Mutating an antibody Fv against TusD

The target was TusD from Thalassotalea, a subunit of a sulfurtransferase complex. The binding site combined a helical surface, rich in aromatic and aliphatic side chains, with neighboring strands and loops, including a C-terminal strand whose backbone was available for hydrogen bonding.

Target sequence: MKTIAVMITSSPLSNLTATSIALVEQLAARYDTEVIGVFFYQEGALNASASTAIPADEYQTIKQWQTLHQAHSIPLHLCITAAEKRGLSDDWQDSTNILPEFTVSGLGEFVSLYSAADQVIQL

Starting Fv: VH: EVQLVESGGGLVQPGGSLRLSCAASGFDLEIYDMNWVRQAPGKGLEWVSYIQIFDIGTYYADSVKGRFTISRDNAKNSLYLQMNSLRAEDTAVYYCARLGSGFIISLSNEPDTYWGQGTLVTVSS VL: DIVMTQSPLSLPVTPGEPASISCRSSQSLLNILDLNLLDWYLQKPGQSPQLLIYLASNRLSGVPDRFSGSGSGTDFTLKISRVEAEDVGVYYCMQSLNLPTFGQGTRLEIK

Predicted structure:
């Protein structure tokens, strides 16, 4: 079993998002590879926002991450510092604007993914 | 616009020390593996050292291990190479570089590679 | 360490004619995704190196289509279909499957 970690640094509105999500799905579906986690950093943190409104006639990036998580049990790790810099918080006013499929994580979780992976892919 | 600008080169006697700096602009240094590559006069490229994403680890060519230390200051977006116990064979142009392929591969974009203009280190009596 | 061996080390070419540069590695450069971690760089006179080809065969945007990379595993080739004066310089292959190592360089000259 070959292990892959994914780091997402691009915004959910990036031109390449559909290709990136399709690639992660294809890797997770291969019999000889496992996507052990996805780490959202920099502009990639915006993928975890519950407040993003993508027009219905455009690619539904947020929904696709949710589907990937559910279908393949892929952990979605949101970097806490990247999230906070972009107005995302797990405990802001006894609520959250972070989608429930994402786990708020620190850089130590990326180090763990990096160490456990046979390859890291950046998207 | 992305730029890498090396500085700190110069003439030094054998056994001496120098600290090279590389100032990065246009991208966040912290999220990339960053390299020092050197080129002795009239010779080919030789990889010297890199520091991994998020400072996970540092690695060195056998020829410099124990004498050189790579580091970066993410607040200043700057990469450093501390060179101790310098030898004549360390004479080279030193490049700060973000190389193409590696342990981290971008599959949605082609690699963004950048090289500085280099800084000359001369080790001579 | 993975040793990279280039051939030839000197390559004089008449303008408009093809050129071919070989690079061999001491071990396979395929990663777990069957991608070859082999890049080609050009260092033009007085300049820093610049990437031409990544992952053995992918041409970087802005690189003329007369450049092509091929090969897999341990044997790789860079081809220039019609050499132009601006192609003068030293060509390096580099592996990054492990700690980076460069080939010795191939000096392409116009004769």
């Amino acid at each position: 079993m070959k292990t892959i970690a994914v780091m997402i640094t691009s915004s959910p509105l990036s031109n390449l998002t559909a290709t990136s999500i399709a690639l992660v799905e294809q890797l997770a579906a291969r019999y000889d590879t496992e996507v052990i986690g996805v780490f959202f950093y920099q502009e990639g943190a915006l993928n975890a926002s519950a407040s993003t409104a993508i027009p219905a006639d455009e690619y539904q990036t947020i929904k696709q991450w949710q589907t990937l998580h559910q279908a393949h049990s892929i952990p979605l790790h949101l970097c806490i510092t990247a999230a906070e810099k972009r107005g995302l918080s797990d405990d802001w006013q006894d609520s959250t604007n972070i989608l429930p499929e994402f786990t708020v994580s620190g850089l130590g979780e990326f180090v763990s993914l990096y160490s456990a992976a046979d390859q890291v892919i950046q998207l | 616009e992305v730029q890498l600008v090396e500085s700190g080169g110069g003439l030094v006697q054998p056994g001496g020390s120098l600290r090279l700096s590389c100032a990065a602009s246009g991208f966040d240094l912290e999220i990339y593996d960053m390299n020092w590559v050197r080129q002795a006069p009239g010779k080919g490229l030789e990889w010297v050292s890199y520091i991994q994403i998020f400072d996970i680890g540092t690695y060195y060519a056998d020829s410099v291990k124990g004498r050189f230390t790579i580091s970066r200051d993410n607040a200043k977006n700057s990469l450093y190479l501390q060179m101790n116990s310098l030898r004549a064979e360390d004479t080279a142009v030193y490049y700060c570089a973000r190389l193409g392929s590696g342990f981290i591969i971008s599959l949605s974009n082609e690699p963004d590679t950048y090289w500085g203009q280099g800084t000359l280190v001369t080790v001579s009596s | 360490d993975i040793v990279m061996t280039q051939s030839p080390l000197s390559l004089p070419v008449t303008p408009g004619e093809p050129a071919s540069i070989s690079c061999r590695s001491s071990q396979s450069l395929l990663n777990i995704l069957d991608l070859n971690l082999l890049d080609w760089y050009l260092q033009k006179p007085g300049q820093s190196p610049q990437l031409l080809i990544y992952l053995a065969s992918n041409r970087l945007s802005g690189v003329p289509d007369r450049f092509s990379g091929s090969g897999s595993g341990t044997d790789f080739t860079l081809k220039i279909s019609r050499v132009e004066a601006e192609d003068v310089g030293v060509y390096y292959c580099m592996q990054s499957l492990n700690l980076p190592t460069f080939g010795q360089g191939t000096r392409l000259e116009i004769k």

Residues are numbered sequentially along each chain, without an antibody numbering scheme. H: and L: mark the binder's heavy and light chains, and unprefixed residues belong to the target. All structures and binding outcomes here came from computation, and none was measured.

In the starting model, CDR-H3 ran alongside the target's terminal strand, with H:F103 and H:I105 pairing backbone to backbone with V120 and Q122. In CDR-H2, H:I53, H:F54 and H:I56 covered the hydrophobic surface around F110, while H:Q52 hydrogen-bonded to Y114. CDR-H1 added hydrogen bonds from H:D28 to Q42 and from H:E30 to Y41, and CDR-L1 met K2, D118, Q119 and I121. Each step mutated the incumbent, meaning the best design so far, and was judged against it.

1. H:E30N + L:L33V was predicted to diminish binding sharply, and the starting design remained the incumbent. H:E30 had hydrogen-bonded to Y41, and L:L33 had rested against I121. Both replacements were shorter and may have fallen short of those partners, but the variant could not be placed reliably on the target, so its contacts were unknown.

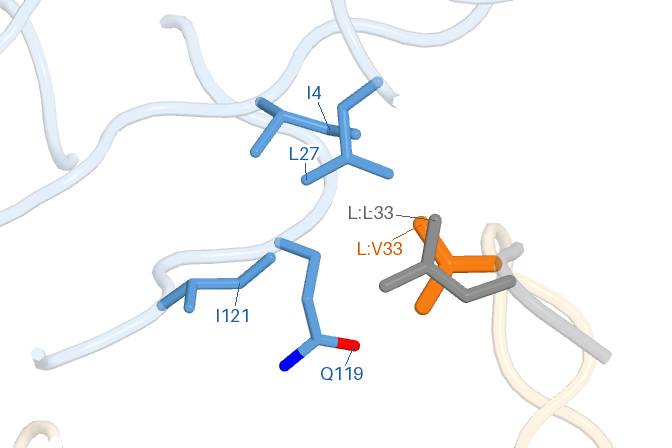
L:L33V is overlaid on the earlier pose, with the old side chain in gray, the new one in orange and target residues I4, L27, Q119 and I121 in blue. Each close-up shows one of several predicted models, with close polar atoms joined by dashes; only those that persist from model to model count as bonds in the text.

2. H:I104S was computed to be strongly unfavorable and was dropped. The isoleucine had lain against Y114 and V120, bridging a helix and the terminal strand. No dependable binding mode emerged for the mutant. A plausible inference is that serine gave up this nonpolar contact and was too short to make a useful replacement.

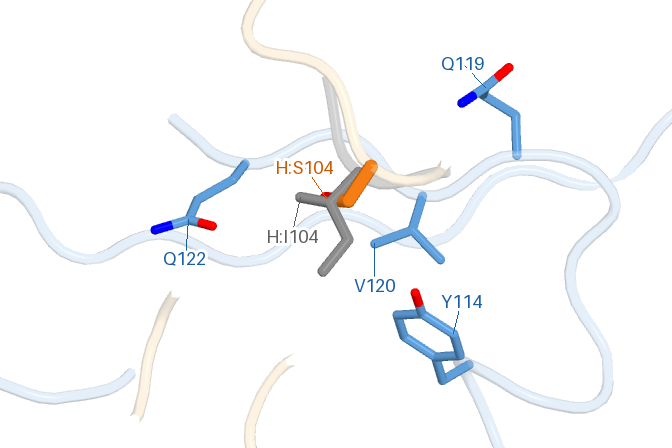
H:I104S is shown beside Y114, Q119, V120 and Q122.

3. H:Q52Y + H:I104N greatly diminished predicted binding, leaving the incumbent in place. Both original residues had touched Y114, with H:Q52 also supplying a hydrogen bond and H:I104 reaching V120. Changing two neighbors of that tyrosine together may have disrupted the fit around it, although the modelled complex was too uncertain to show this or to implicate either mutation alone.

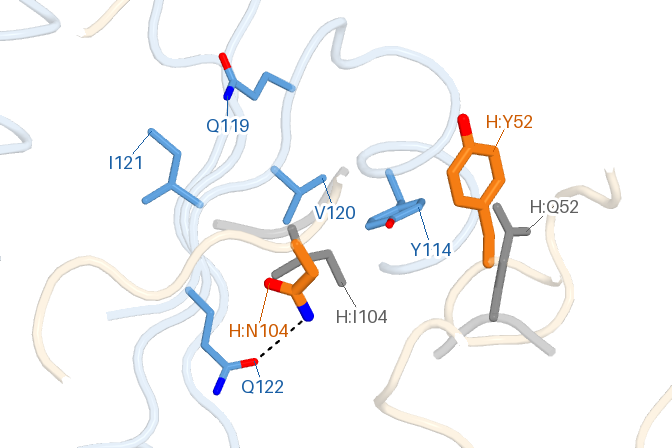
H:Q52Y + H:I104N appears with Y114 and the target strand from Q119 to Q122.

4. H:I104Q was computed to be highly unfavorable and was not kept. Glutamine put a long, flexible side chain with a polar tip where a compact, branched one had met Y114 and V120. Its shape may have suited that space poorly, but there was no trustworthy pose in which to check.

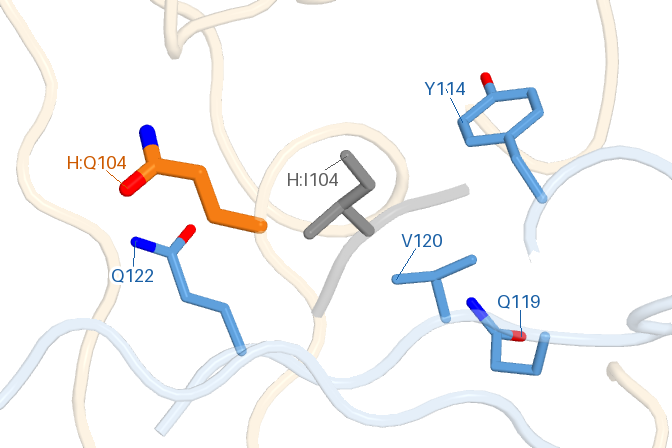
H:I104Q is superimposed on the earlier pose near Y114, Q119, V120 and Q122.

5. H:E30V + H:Q52M was predicted to diminish binding severely, so the incumbent stood. The original side chains had hydrogen-bonded to Y41 and Y114, respectively. Valine has no side-chain hydrogen-bonding group and methionine is a poor substitute for an amide, so the two tyrosines probably lost their polar partners. The new contacts could not be established.

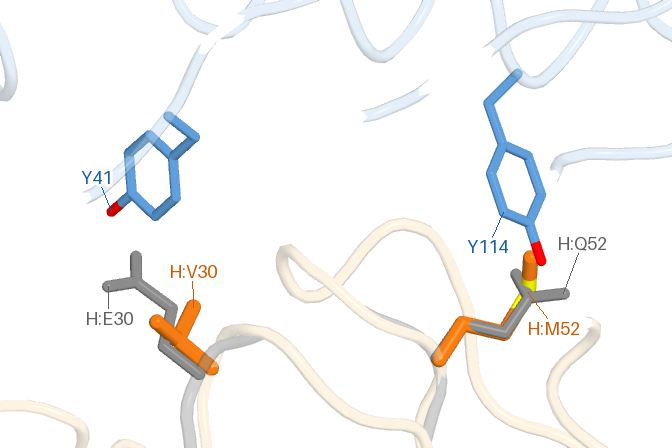
H:E30V + H:Q52M is laid onto the earlier pose beside Y41 and Y114.

6. H:Q52V + H:N109E was computed to be very unfavorable and was discarded. Valine could not reproduce the hydrogen bond from H:Q52 to Y114, while glutamate brought a charge to a position that had only grazed the nonpolar L16. Either might have mattered, and no reliable complex was obtained. All three replacements of H:Q52 had now fared badly, though each had a companion mutation.

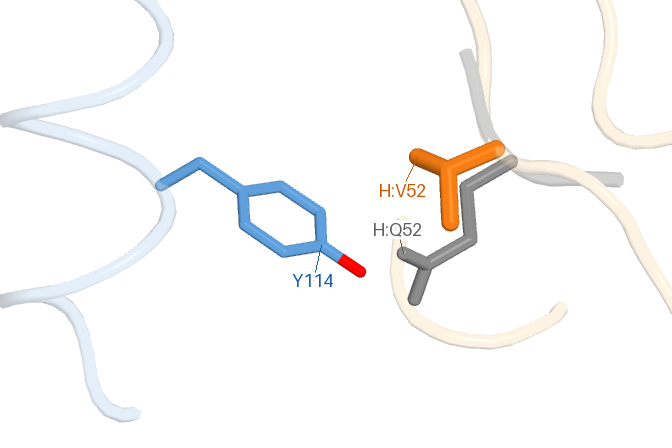
H:Q52V is shown next to Y114.

7. H:I53Y + H:S108I was predicted to diminish binding, and neither mutation was retained. H:S108 had only brushed L16, S20 and L123, whereas isoleucine settled against all three and T19 as well. However, H:Y53 kept F110 and Y114 while losing M7, and the hydrogen bonds from H:D28 to Q42 and H:E30 to Y41 disappeared. The bulkier ring may have disturbed the adjacent loop, with losses there outweighing the added packing in CDR-H3.

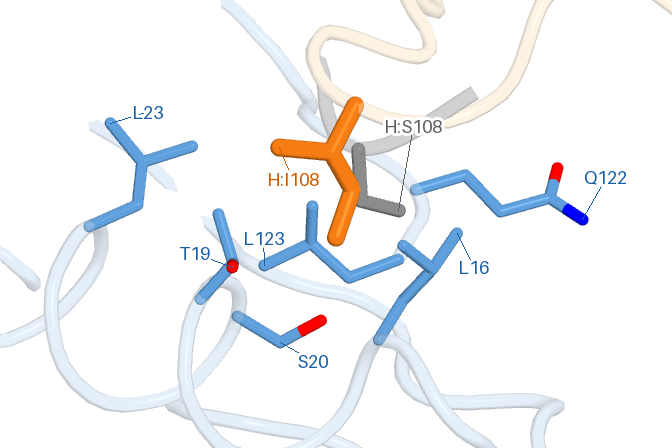
H:S108I is shown among L16, T19, S20, L23, Q122 and L123.

8. H:I104D + H:S108F was computed to be deeply unfavorable, and the incumbent was unchanged. Aspartate placed a negative charge where isoleucine had contacted Y114 and V120, and stripping water from a carboxylate is costly without a compensating partner. Phenylalanine may also have crowded L16, S20 and L123. Both explanations remained conjecture, since the variant had no well-defined placement.

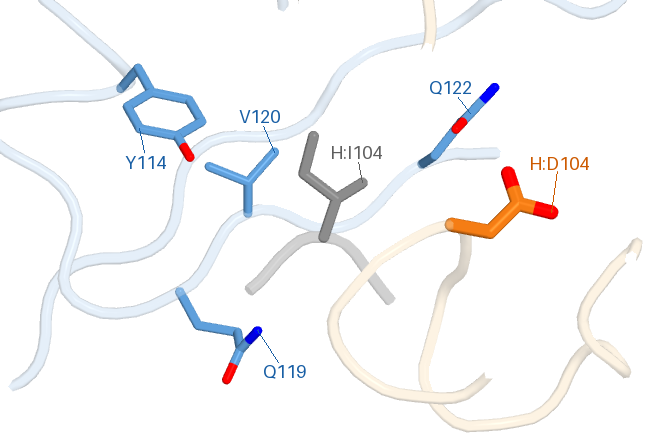
H:I104D is overlaid on the earlier pose with Y114, Q119, V120 and Q122.

9. H:I104L + H:L107T diminished predicted binding by a wide margin and was set aside. Leucine preserved the hydrophobic character beside Y114 and V120 but moved the branch point. Threonine offered less nonpolar surface than H:L107 had presented to L23 and I121. Without a credible model of the complex, altered shape at one position could not be separated from lost packing at the other.

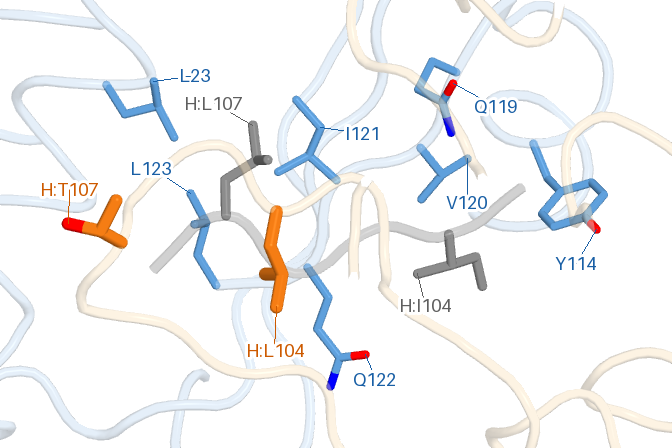
H:I104L + H:L107T is mapped onto the earlier pose near L23, Y114 and Q119 through L123.

10. H:I53L + H:N109D was computed to be strongly unfavorable, so the starting design was still the incumbent. H:I53 had nestled against M7, F110 and Y114, while H:N109 had made only glancing contact with L16. The mutations changed branching at one site and charge at the other. The variant's pose was uncertain, and the old contacts did not explain so large an effect.

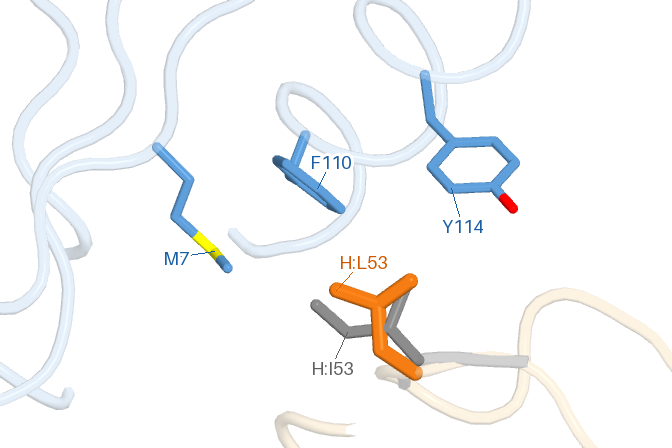
H:I53L is superimposed on the earlier pose beside M7, F110 and Y114.

11. H:F103K was predicted to boost binding and gave a new incumbent. Phenylalanine had leaned on Y114, D118, Q119 and V120. Lysine still lay against Y114 and kept the position's main-chain hydrogen bonds to Q119 and V120, while its side chain added bonds to the backbone of Y114 and A117. It probably suited this helix end because its hydrocarbon stem could pack while its ammonium group reached available carbonyl oxygens.

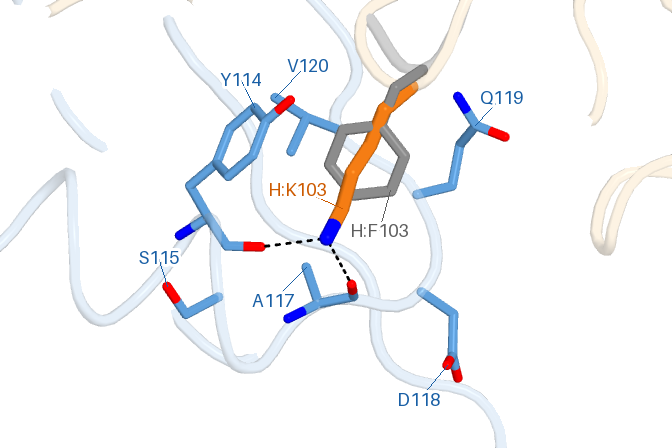
H:F103K is shown with Y114, S115 and A117 through V120.

12. H:I104N + H:S106I was computed to be favorable, and both mutations joined H:F103K in the incumbent. H:N104 traded packing against Y114 and V120 for a hydrogen bond to Q122, and H:I106 pressed against Q122 where the incumbent's serine had scarcely reached it. Elsewhere, H:I31 and H:F54 gained contact with M7, the H:I31 backbone bonded to Q122, and H:L107 lost contact with L23. The same asparagine had been part of a large predicted loss in step 3. Its value may therefore have depended on H:K103 or H:I106, or H:Q52Y may have caused that earlier loss.

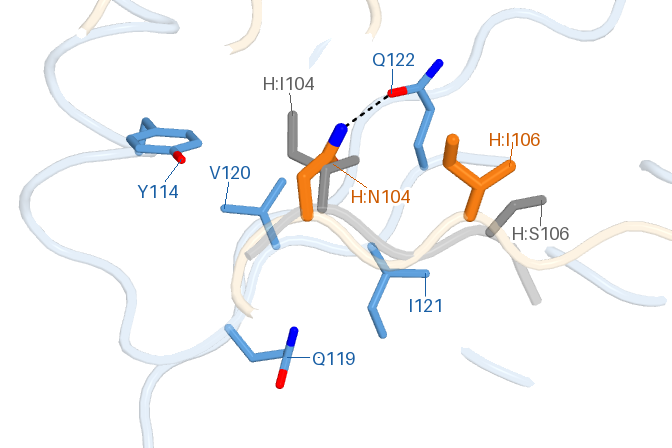
H:I104N + H:S106I appears alongside Y114 and Q119 through Q122.

13. H:I53L left predicted binding essentially unchanged and was not adopted. Leucine held on to F110 and Y114 but lost M7, while H:I31 gained contact with Q42. Either aliphatic isomer seemed acceptable here. That cast suspicion on H:N109D in step 10, although the surrounding design had changed since then.

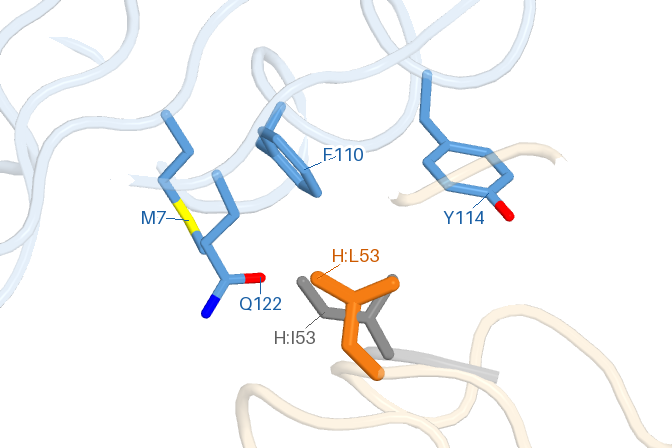
H:I53L is shown near M7, F110, Y114 and Q122.

14. H:G100R + H:L107I was predicted to boost binding, and the pair was carried forward. H:I107 retained the contact with I121 and the backbone pairing with Q122, and also reached L123. Nearby, H:N109 gained a hydrogen bond to N15 and packing against L16. Beta-branched residues favor extended backbones, so isoleucine may have suited this strand pairing. Neither glycine nor arginine at H:100 touched the target consistently, but an indirect contribution could not be excluded.

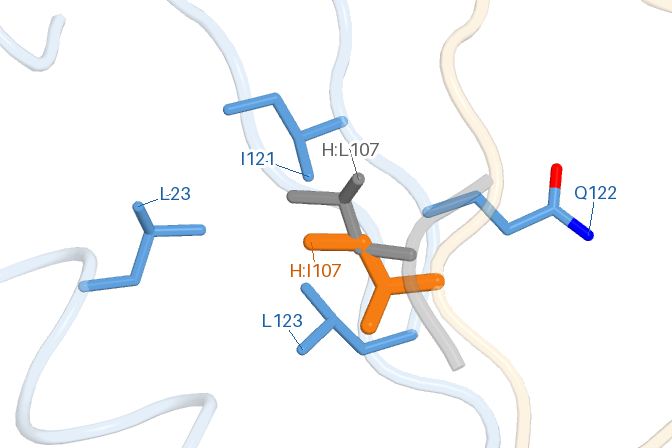
H:L107I is shown beside L23, I121, Q122 and L123.

15. H:F54Y + H:I56R was computed to be highly unfavorable and was rejected. H:F54 had contacted the target's M7, Y41, L107 and F110; tyrosine kept the last two and added V111. H:R56 stayed against V111 and hydrogen-bonded to S115, but gave up Y114. The binder shifted, breaking the CDR-H1 hydrogen bonds to Y41 and Q42 and separating H:I31 from M7. Larger, more polar side chains apparently fitted this hydrophobic patch poorly, though their individual effects were not resolved.

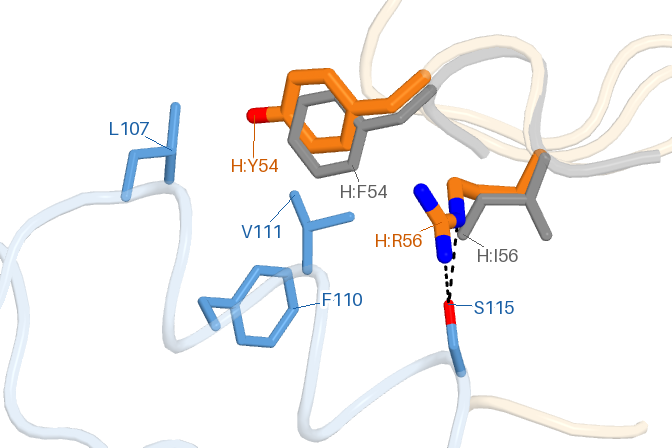
H:F54Y + H:I56R is shown with target residues L107, F110, V111 and S115, with the old binder laid onto the new pose.

16. H:N109V was computed to be roughly neutral, and the incumbent kept its asparagine. Valine lost both the hydrogen bond to N15 and the packing against L16, making no persistent contact of its own. Those peripheral interactions therefore seemed to contribute little, a reminder that a visible hydrogen bond need not be an important one.

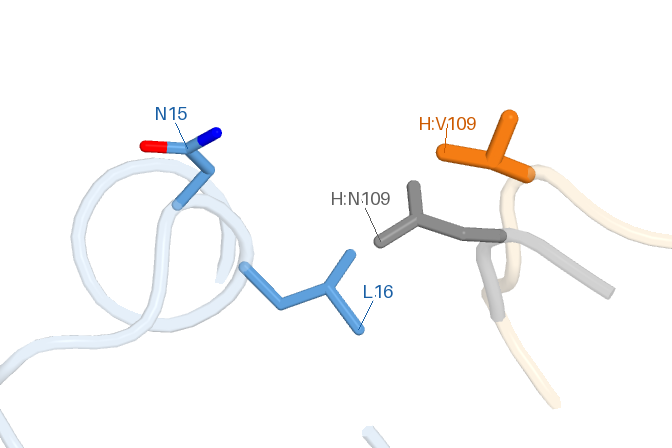
H:N109V is shown next to N15 and L16.

The best design was the incumbent from step 14, carrying H:G100R + H:F103K + H:I104N + H:S106I + H:L107I with an unchanged light chain. Together these CDR-H3 mutations were predicted to boost binding greatly over the start, and the interface was modelled with confidence.

Final Fv: VH: EVQLVESGGGLVQPGGSLRLSCAASGFDLEIYDMNWVRQAPGKGLEWVSYIQIFDIGTYYADSVKGRFTISRDNAKNSLYLQMNSLRAEDTAVYYCARLRSGKNIIISNEPDTYWGQGTLVTVSS VL: DIVMTQSPLSLPVTPGEPASISCRSSQSLLNILDLNLLDWYLQKPGQSPQLLIYLASNRLSGVPDRFSGSGSGTDFTLKISRVEAEDVGVYYCMQSLNLPTFGQGTRLEIK

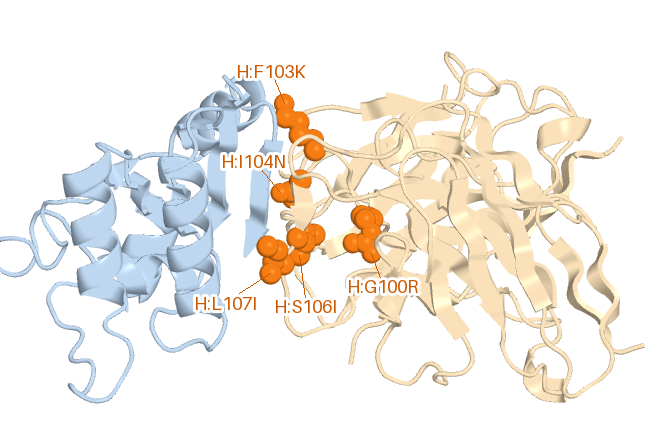
The whole final complex is shown with the target in pale blue, the binder in pale orange and the side chains that differ from the start as orange spheres.

The predictions favored a CDR-H3 paired with the backbone of V120 and Q122, with side chains fitted around that strand. Lysine at H:103, bonding to the backbone of Y114 and A117, was the only gain traced to a single mutation. Asparagine at H:104 with isoleucine at H:106 engaged Q122, and isoleucine at H:107, introduced with H:R100, covered I121 and L123. On the helical surface, the favored designs kept an aliphatic residue at H:53, phenylalanine at H:54 and isoleucine at H:56. They also kept hydrogen-bonding partners for Q42, Y41 and Y114 at H:28, H:30 and H:52, and CDR-L1 contacts around Q119 and I121.

The predictions argued against adding bulk and polarity to the hydrophobic residues of CDR-H2, removing the polar partners of the two tyrosines, or placing acids at H:104 or H:109, although all of that evidence came from paired mutations. Serine or glutamine alone at H:104 was strongly disfavored in the starting design, and a polar residue was favored there only when it had a modelled hydrogen bond and changed neighbors.